The target is an NlpC/P60 domain-containing protein from Sphingomonadaceae.

Target sequence: MSNIVERARAMIGVPFRLHGRSGSGLDCVGLAAVALGRDGASDVPCAYGLRSGDVARAEGWLRAAGLRPVTVARPGDLALVRPGPLQLHLMIGTGTGFVHAHAGLGRVVEMPGVSPWPVLGWWRA

Starting nanobody, numbered sequentially along its chain: QLQLVESGGGLVQAGGSMRLSCAASRNIDGHVMGWHRQAPGKQRELVAKISSDFSIYADSVKGRFTISRDNTKNTVYLQMNSLKVEDTAVYYCAARDLETREEYWGQGTQVTVSS

A model of the two together, with the target as the first chain:
Amino acid sequence: MSNIVERARAMIGVPFRLHGRSGSGLDCVGLAAVALGRDGASDVPCAYGLRSGDVARAEGWLRAAGLRPVTVARPGDLALVRPGPLQLHLMIGTGTGFVHAHAGLGRVVEMPGVSPWPVLGWWRA
Amino acid sequence: QLQLVESGGGLVQAGGSMRLSCAASRNIDGHVMGWHRQAPGKQRELVAKISSDFSIYADSVKGRFTISRDNTKNTVYLQMNSLKVEDTAVYYCAARDLETREEYWGQGTQVTVSS
């Protein structure tokens, strides 16, 4: 919990970059990988599954990364959310909000409070 | 208030190595520490960040630079190997308190890589 949230919070301010996997830029998958302590050489799946809106593909990635679905969220769990009908997004729950790579703001941010988007499920390492 | 003082910069030949240090005025536990750089005419860019157990690097320095921290000395280091002319910049140490989100910056140290 604390290490996942700590790593995610360390990335606040890193630029948003589609397919980004480094300090030069991160997308939501890249941020999730960093938070989980995974390097870019491990099985970080392509982000195209999230951009297709395909829940089964996104859930497949989460399982391949070693996460399991949970029904009650804890700090450090990943929220799979649906910002739009053809969009999926990953966020790191902090217990009081979310850290995520915000494409509109162009950087990783922390958002207090409840998810502004439907939460499809919670996933735990 | 946290003060950060960089040292170790200077002139180095391409292919050489240099180690930057950043001394913090108090305990850096609970802070994410980082190095940024700004070359003439360019925007400041992240070089590396380090939390308690994880680090991340800009694409341009990955494999050549290593960030580390020694919390007992309140010091952060940047080991720079295989230096290139494009690494020439002012290097800034930065800290962010994970609880308060306050950011602190050093005044910078010049690194000049000659061909």

All structures and binding changes here are computational predictions, not experimental observations.

Q: What does S52K, in the binder's CDR2, do?

A: The predicted effect is roughly neutral, so the starting nanobody remains the working design. Serine hydrogen-bonds to target E6, whereas lysine only grazes target N3 and E6, and binder S51 loses its contact with E6. Placing an opposite charge nearby does not guarantee a salt bridge.

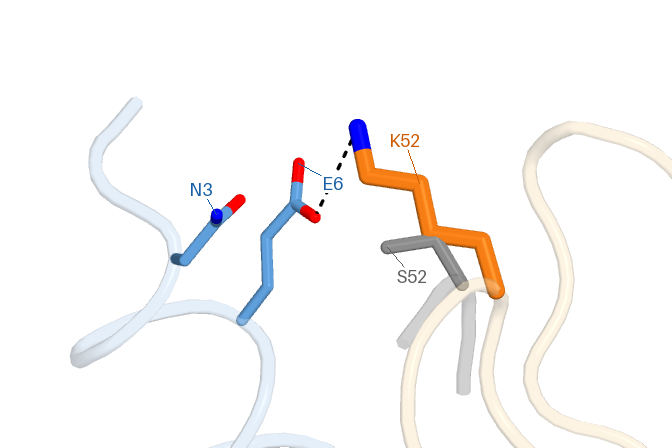
S52K beside target N3 and E6, with the old side chain gray, the new one orange and target residues blue. Dashes in these pictures mark polar contacts in a single prediction; the text goes by what most predictions agree on, which may be fewer bonds.

Q: What about S52R+F54P, both in CDR2?

A: The predicted effect is strongly negative, with no reliable binding pose. The candidate replaces both the serine that bonds to target E6 and the ring that rests against target R7, V34 and G37. Proline may leave that surface uncovered and distort the loop, though neither substitution is isolated here.

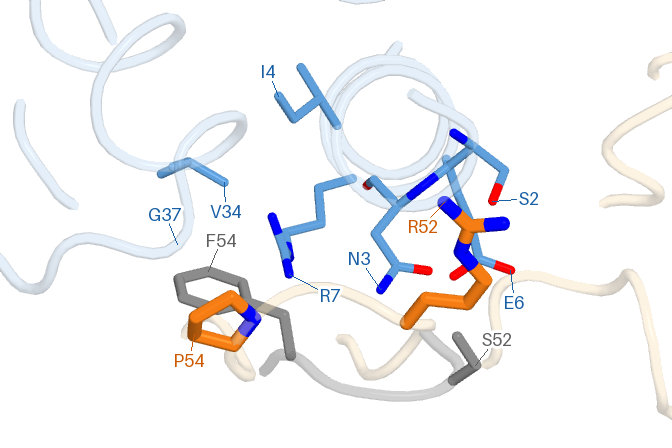
S52R+F54P laid onto the earlier pose, near target N3, E6, R7 and V34.

Q: How does I56F, further along CDR2, fare?

A: It has a large negative predicted effect. Isoleucine nestles against target M11, S22 and G23, but with phenylalanine no convincing complex emerges. The site probably lacks room for a rigid aromatic ring.

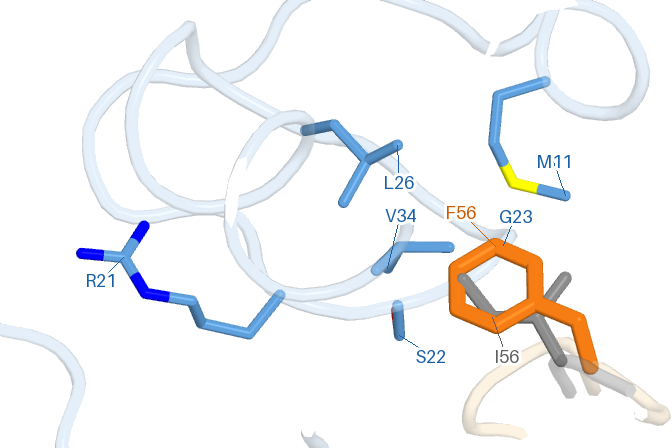
I56F among target M11, S22, G23 and V34.

Q: What happens with V32L+F54Y, spanning CDR1 and CDR2?

A: The prediction is strongly negative, and the binder's placement becomes uncertain. In the working design, V32 touches target A10 and F54 lies against target R7, V34 and G37. Either leucine's extra bulk or tyrosine's hydroxyl could upset a close fit.

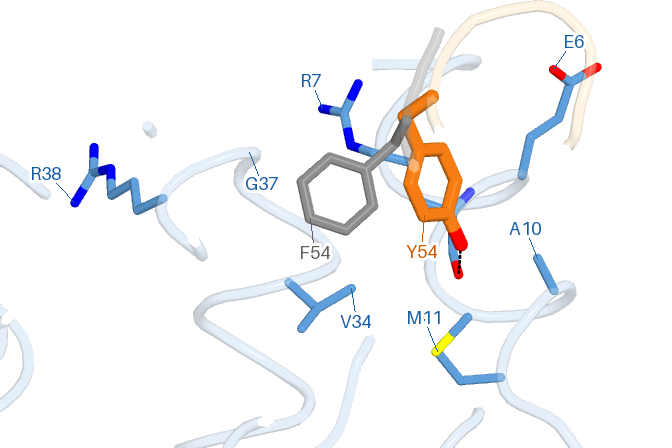
F54Y near target R7, A10, M11 and V34.

Q: And V32W+R101Y, in CDR1 and CDR3?

A: This candidate's predicted effect is sharply negative, leaving no trustworthy pose. Tryptophan may crowd target A10, where valine sits, and tyrosine cannot reproduce the salt bridge from binder R101 to target E110. Either could explain the drop.

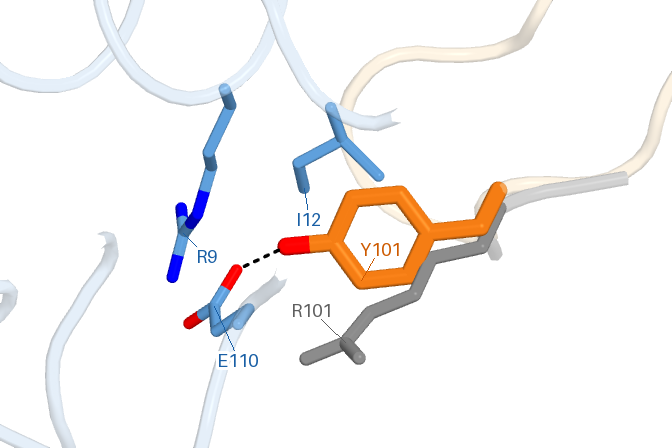
R101Y with target R9, I12 and E110.

Q: What comes of V32I+R96W, in the same loops?

A: The predicted effect is negative. Isoleucine keeps valine's contact with target A10 and also reaches target E6, to which binder S52 gains a backbone hydrogen bond. However, R96 lies against target I12, while tryptophan finds no lasting partner. That loss may outweigh the gains.

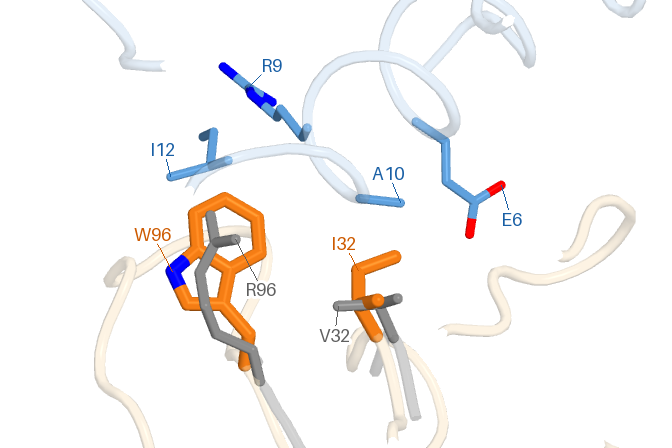
V32I+R96W beside target E6, R9, A10 and I12.

Q: How does the binder respond to D53I in CDR2?

A: With a strongly negative predicted effect. Although close to the like charge of target E6, aspartate forms a salt bridge with target R7 and a hydrogen bond with target N3. Isoleucine can make neither, which may be why no dependable pose appears.

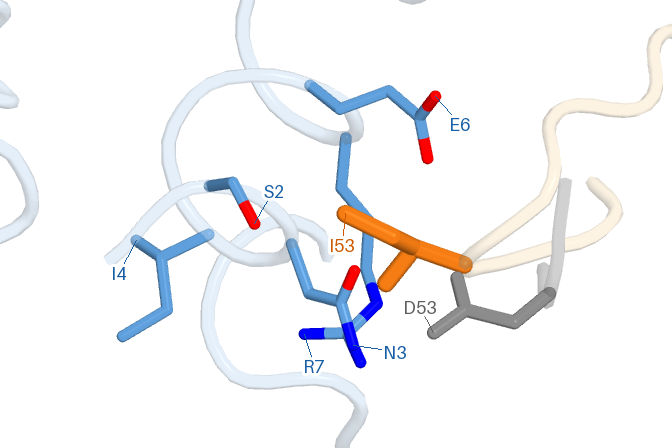
D53I superimposed on the earlier pose, near target N3, E6 and R7.

Q: What does D53Y do at that position?

A: Again the predicted effect is strongly negative and the pose unresolved. Tyrosine can hydrogen-bond but has no charge to pair with target R7, suggesting that aspartate's charge, small size or both matter here.

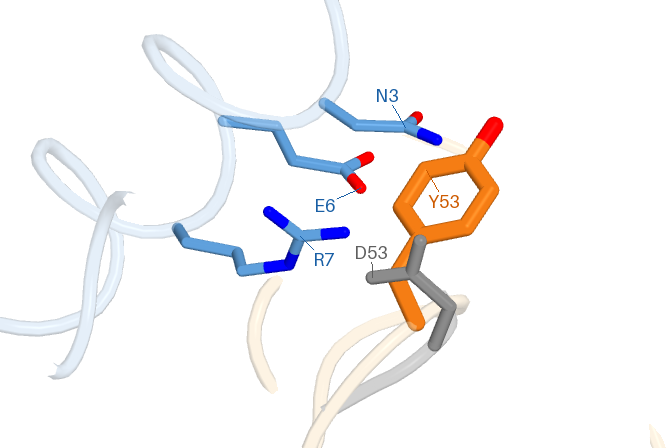
D53Y laid onto the earlier pose, beside target N3, E6 and R7.

Q: What about D97N in CDR3?

A: The predicted effect is positive, and D97N enters the working design. The substitution removes a negative charge with little change in shape. Neither residue touches the target consistently, so the contacts do not explain the gain.

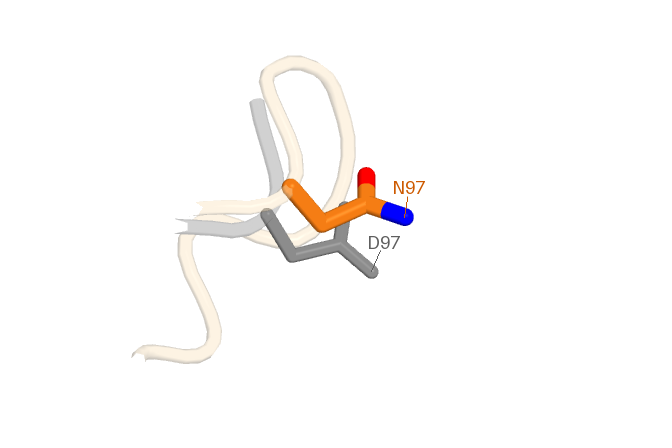
D97N, with no target residue close enough to draw.

Q: How does R101L+E102Q, also in CDR3, turn out?

A: The pair has a positive predicted effect, and both are carried forward. Arginine forms a salt bridge with target E110 but sits near the positive charge of target R9. Leucine instead packs against target R9 and I12, plausibly trading mixed electrostatics for a nonpolar fit. Binder position 102 has no stable contact before or after, though it could still contribute.

Nearby, binder L98 gains a backbone hydrogen bond to target R9 and contact with target A10. In CDR2, the hydrogen bonds from S52 to target E6 and from D53 to target N3 disappear, as does D53's close approach to E6.

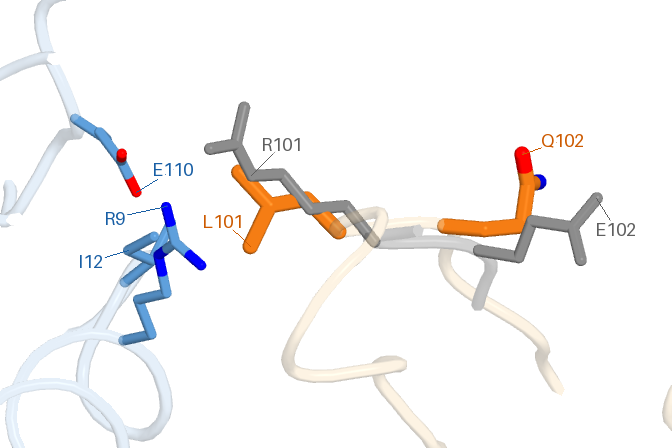
R101L+E102Q with target R9, I12 and E110.

Q: What follows from R96I in CDR3?

A: A large negative effect is predicted. Arginine leans on target I12, and with isoleucine the binder cannot be placed reliably. Even beside a hydrophobic partner, arginine's reach or charge seems to matter.

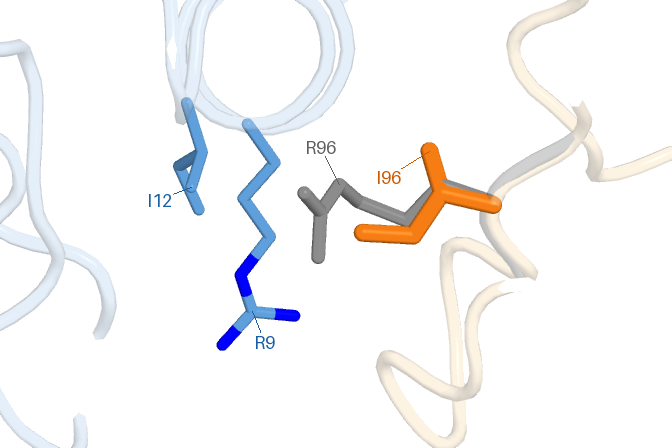
R96I overlaid on the earlier pose, near target R9 and I12.

Q: What does S52R+E99S do across CDR2 and CDR3?

A: Its predicted effect is positive, so both substitutions join the working design. Where S52 only skims target E6, arginine makes a salt bridge with it and hydrogen-bonds to target N3. Its broad guanidinium group may span these partners in a way the earlier lysine does not. Binder L101 also gains contact with target E110. Position 99 just brushes target M1 and R9 either way, but its share of the gain cannot be separated.

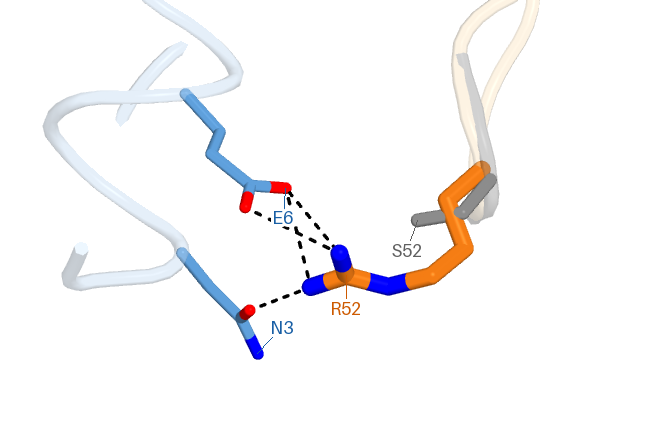
S52R beside target N3 and E6.

Q: And D53N+L98Y, in those same loops?

A: Here the prediction is strongly negative, without a credible pose. Asparagine removes the charge that pairs with target R7, while tyrosine may be too bulky for leucine's place against target E6, R9 and A10. Either or both could be responsible.

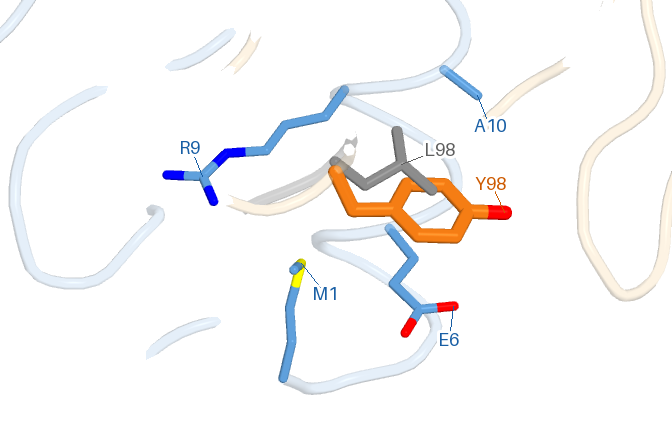
L98Y laid onto the earlier pose, near target M1, E6, R9 and A10.

Q: How does S51T+D53Y fare in CDR2?

A: The predicted effect is strongly negative, and the complex is uncertain. Binder S51 has only glancing contact with target A10, whereas D53 supplies the salt bridge to target R7. Given its earlier result alone, D53Y is the likelier cause.

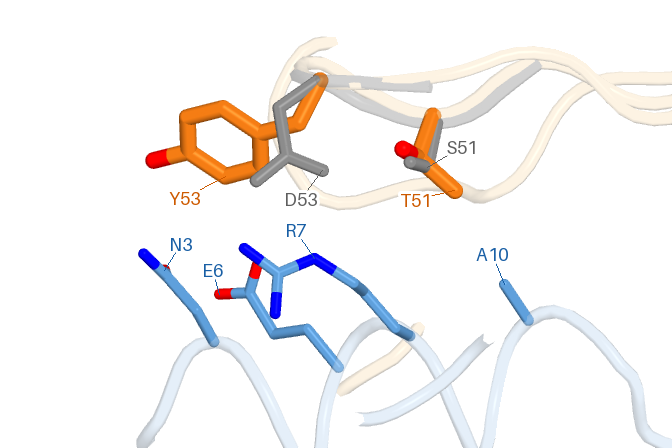
S51T+D53Y superimposed on the earlier pose, with target N3, E6, R7 and A10.

Q: What happens with L101F in CDR3?

A: A strongly negative effect is predicted. Leucine touches target R9, I12 and E110, but phenylalanine keeps only R9. Binder L98 loses its backbone hydrogen bond to target R9 and its contact with A10, and binder K49 leaves target V14. Although binder R96 gains a hydrogen bond to the backbone of target I12, the ring appears to unsettle the surrounding fit.

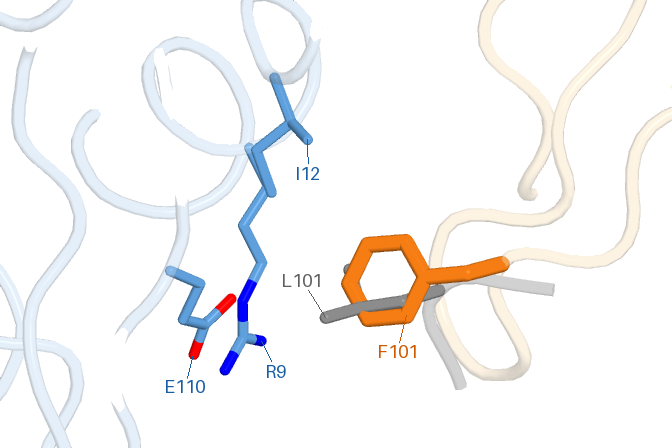
L101F with target R9, I12 and E110.

Q: What about F54Y+R96Y, in CDR2 and CDR3?

A: The predicted effect is large and negative, with no well-defined pose. The candidate adds a hydroxyl where F54 meets target R7, A10, M11 and V34, and replaces the arginine beside target I12. Both are plausible causes, and F54Y is never tested alone.

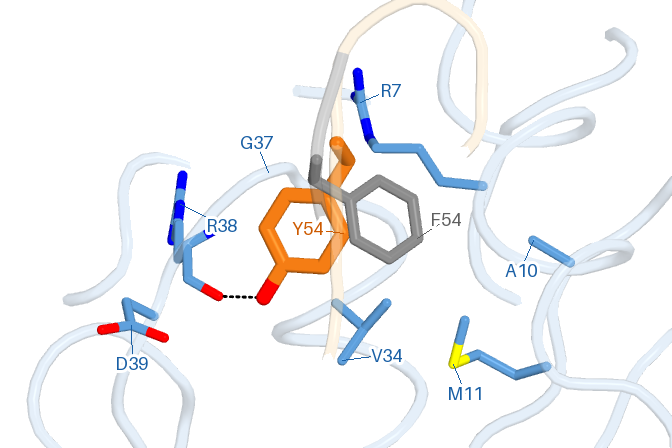
F54Y among target R7, A10, M11 and V34.

The best design overall carries S52R+D97N+E99S+R101L+E102Q, with a strongly positive predicted effect relative to the start and a confidently modelled interface.

Final sequence: QLQLVESGGGLVQAGGSMRLSCAASRNIDGHVMGWHRQAPGKQRELVAKISRDFSIYADSVKGRFTISRDNTKNTVYLQMNSLKVEDTAVYYCAARNLSTLQEYWGQGTQVTVSS

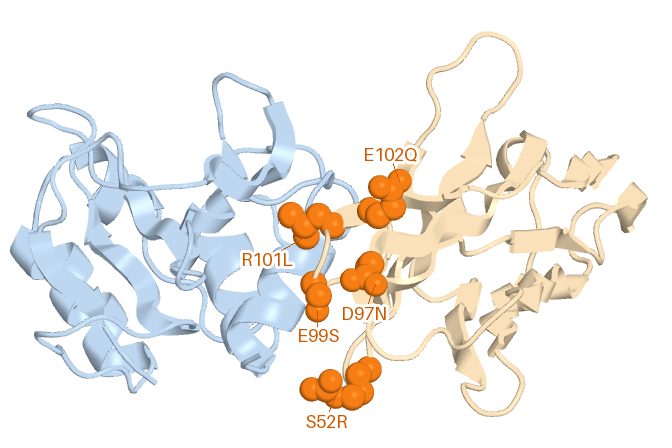
The final complex, with the target pale blue, the binder pale orange and side chains that differ from the start as orange spheres.

For this target, the predictions favor complementary charges in CDR2: arginine at binder position 52 facing target N3 and E6, and aspartate at 53 facing target R7. Beside them, binder F54 and I56 cover the patch around target M11, and binder V32 meets target A10. In CDR3, they favor leucines at 98 and 101 around target R9 and a long arginine at 96 against target I12. Neutral residues replace acidic ones at binder positions 97, 99 and 102, though only D97N shows a predicted benefit on its own.

Other binder contacts persist untested: K49 bonds to the backbone of target A10 and I12, L46 and the Y57 backbone meet target G23, and D59 engages target S22 and S24, adding a salt bridge to target R17 in the final design.

The predictions argue against replacing binder D53 or R96, and against phenylalanine at 56 or 101. Larger residues at 32 or 98 and replacements for F54 also look risky, although that evidence comes only from paired substitutions.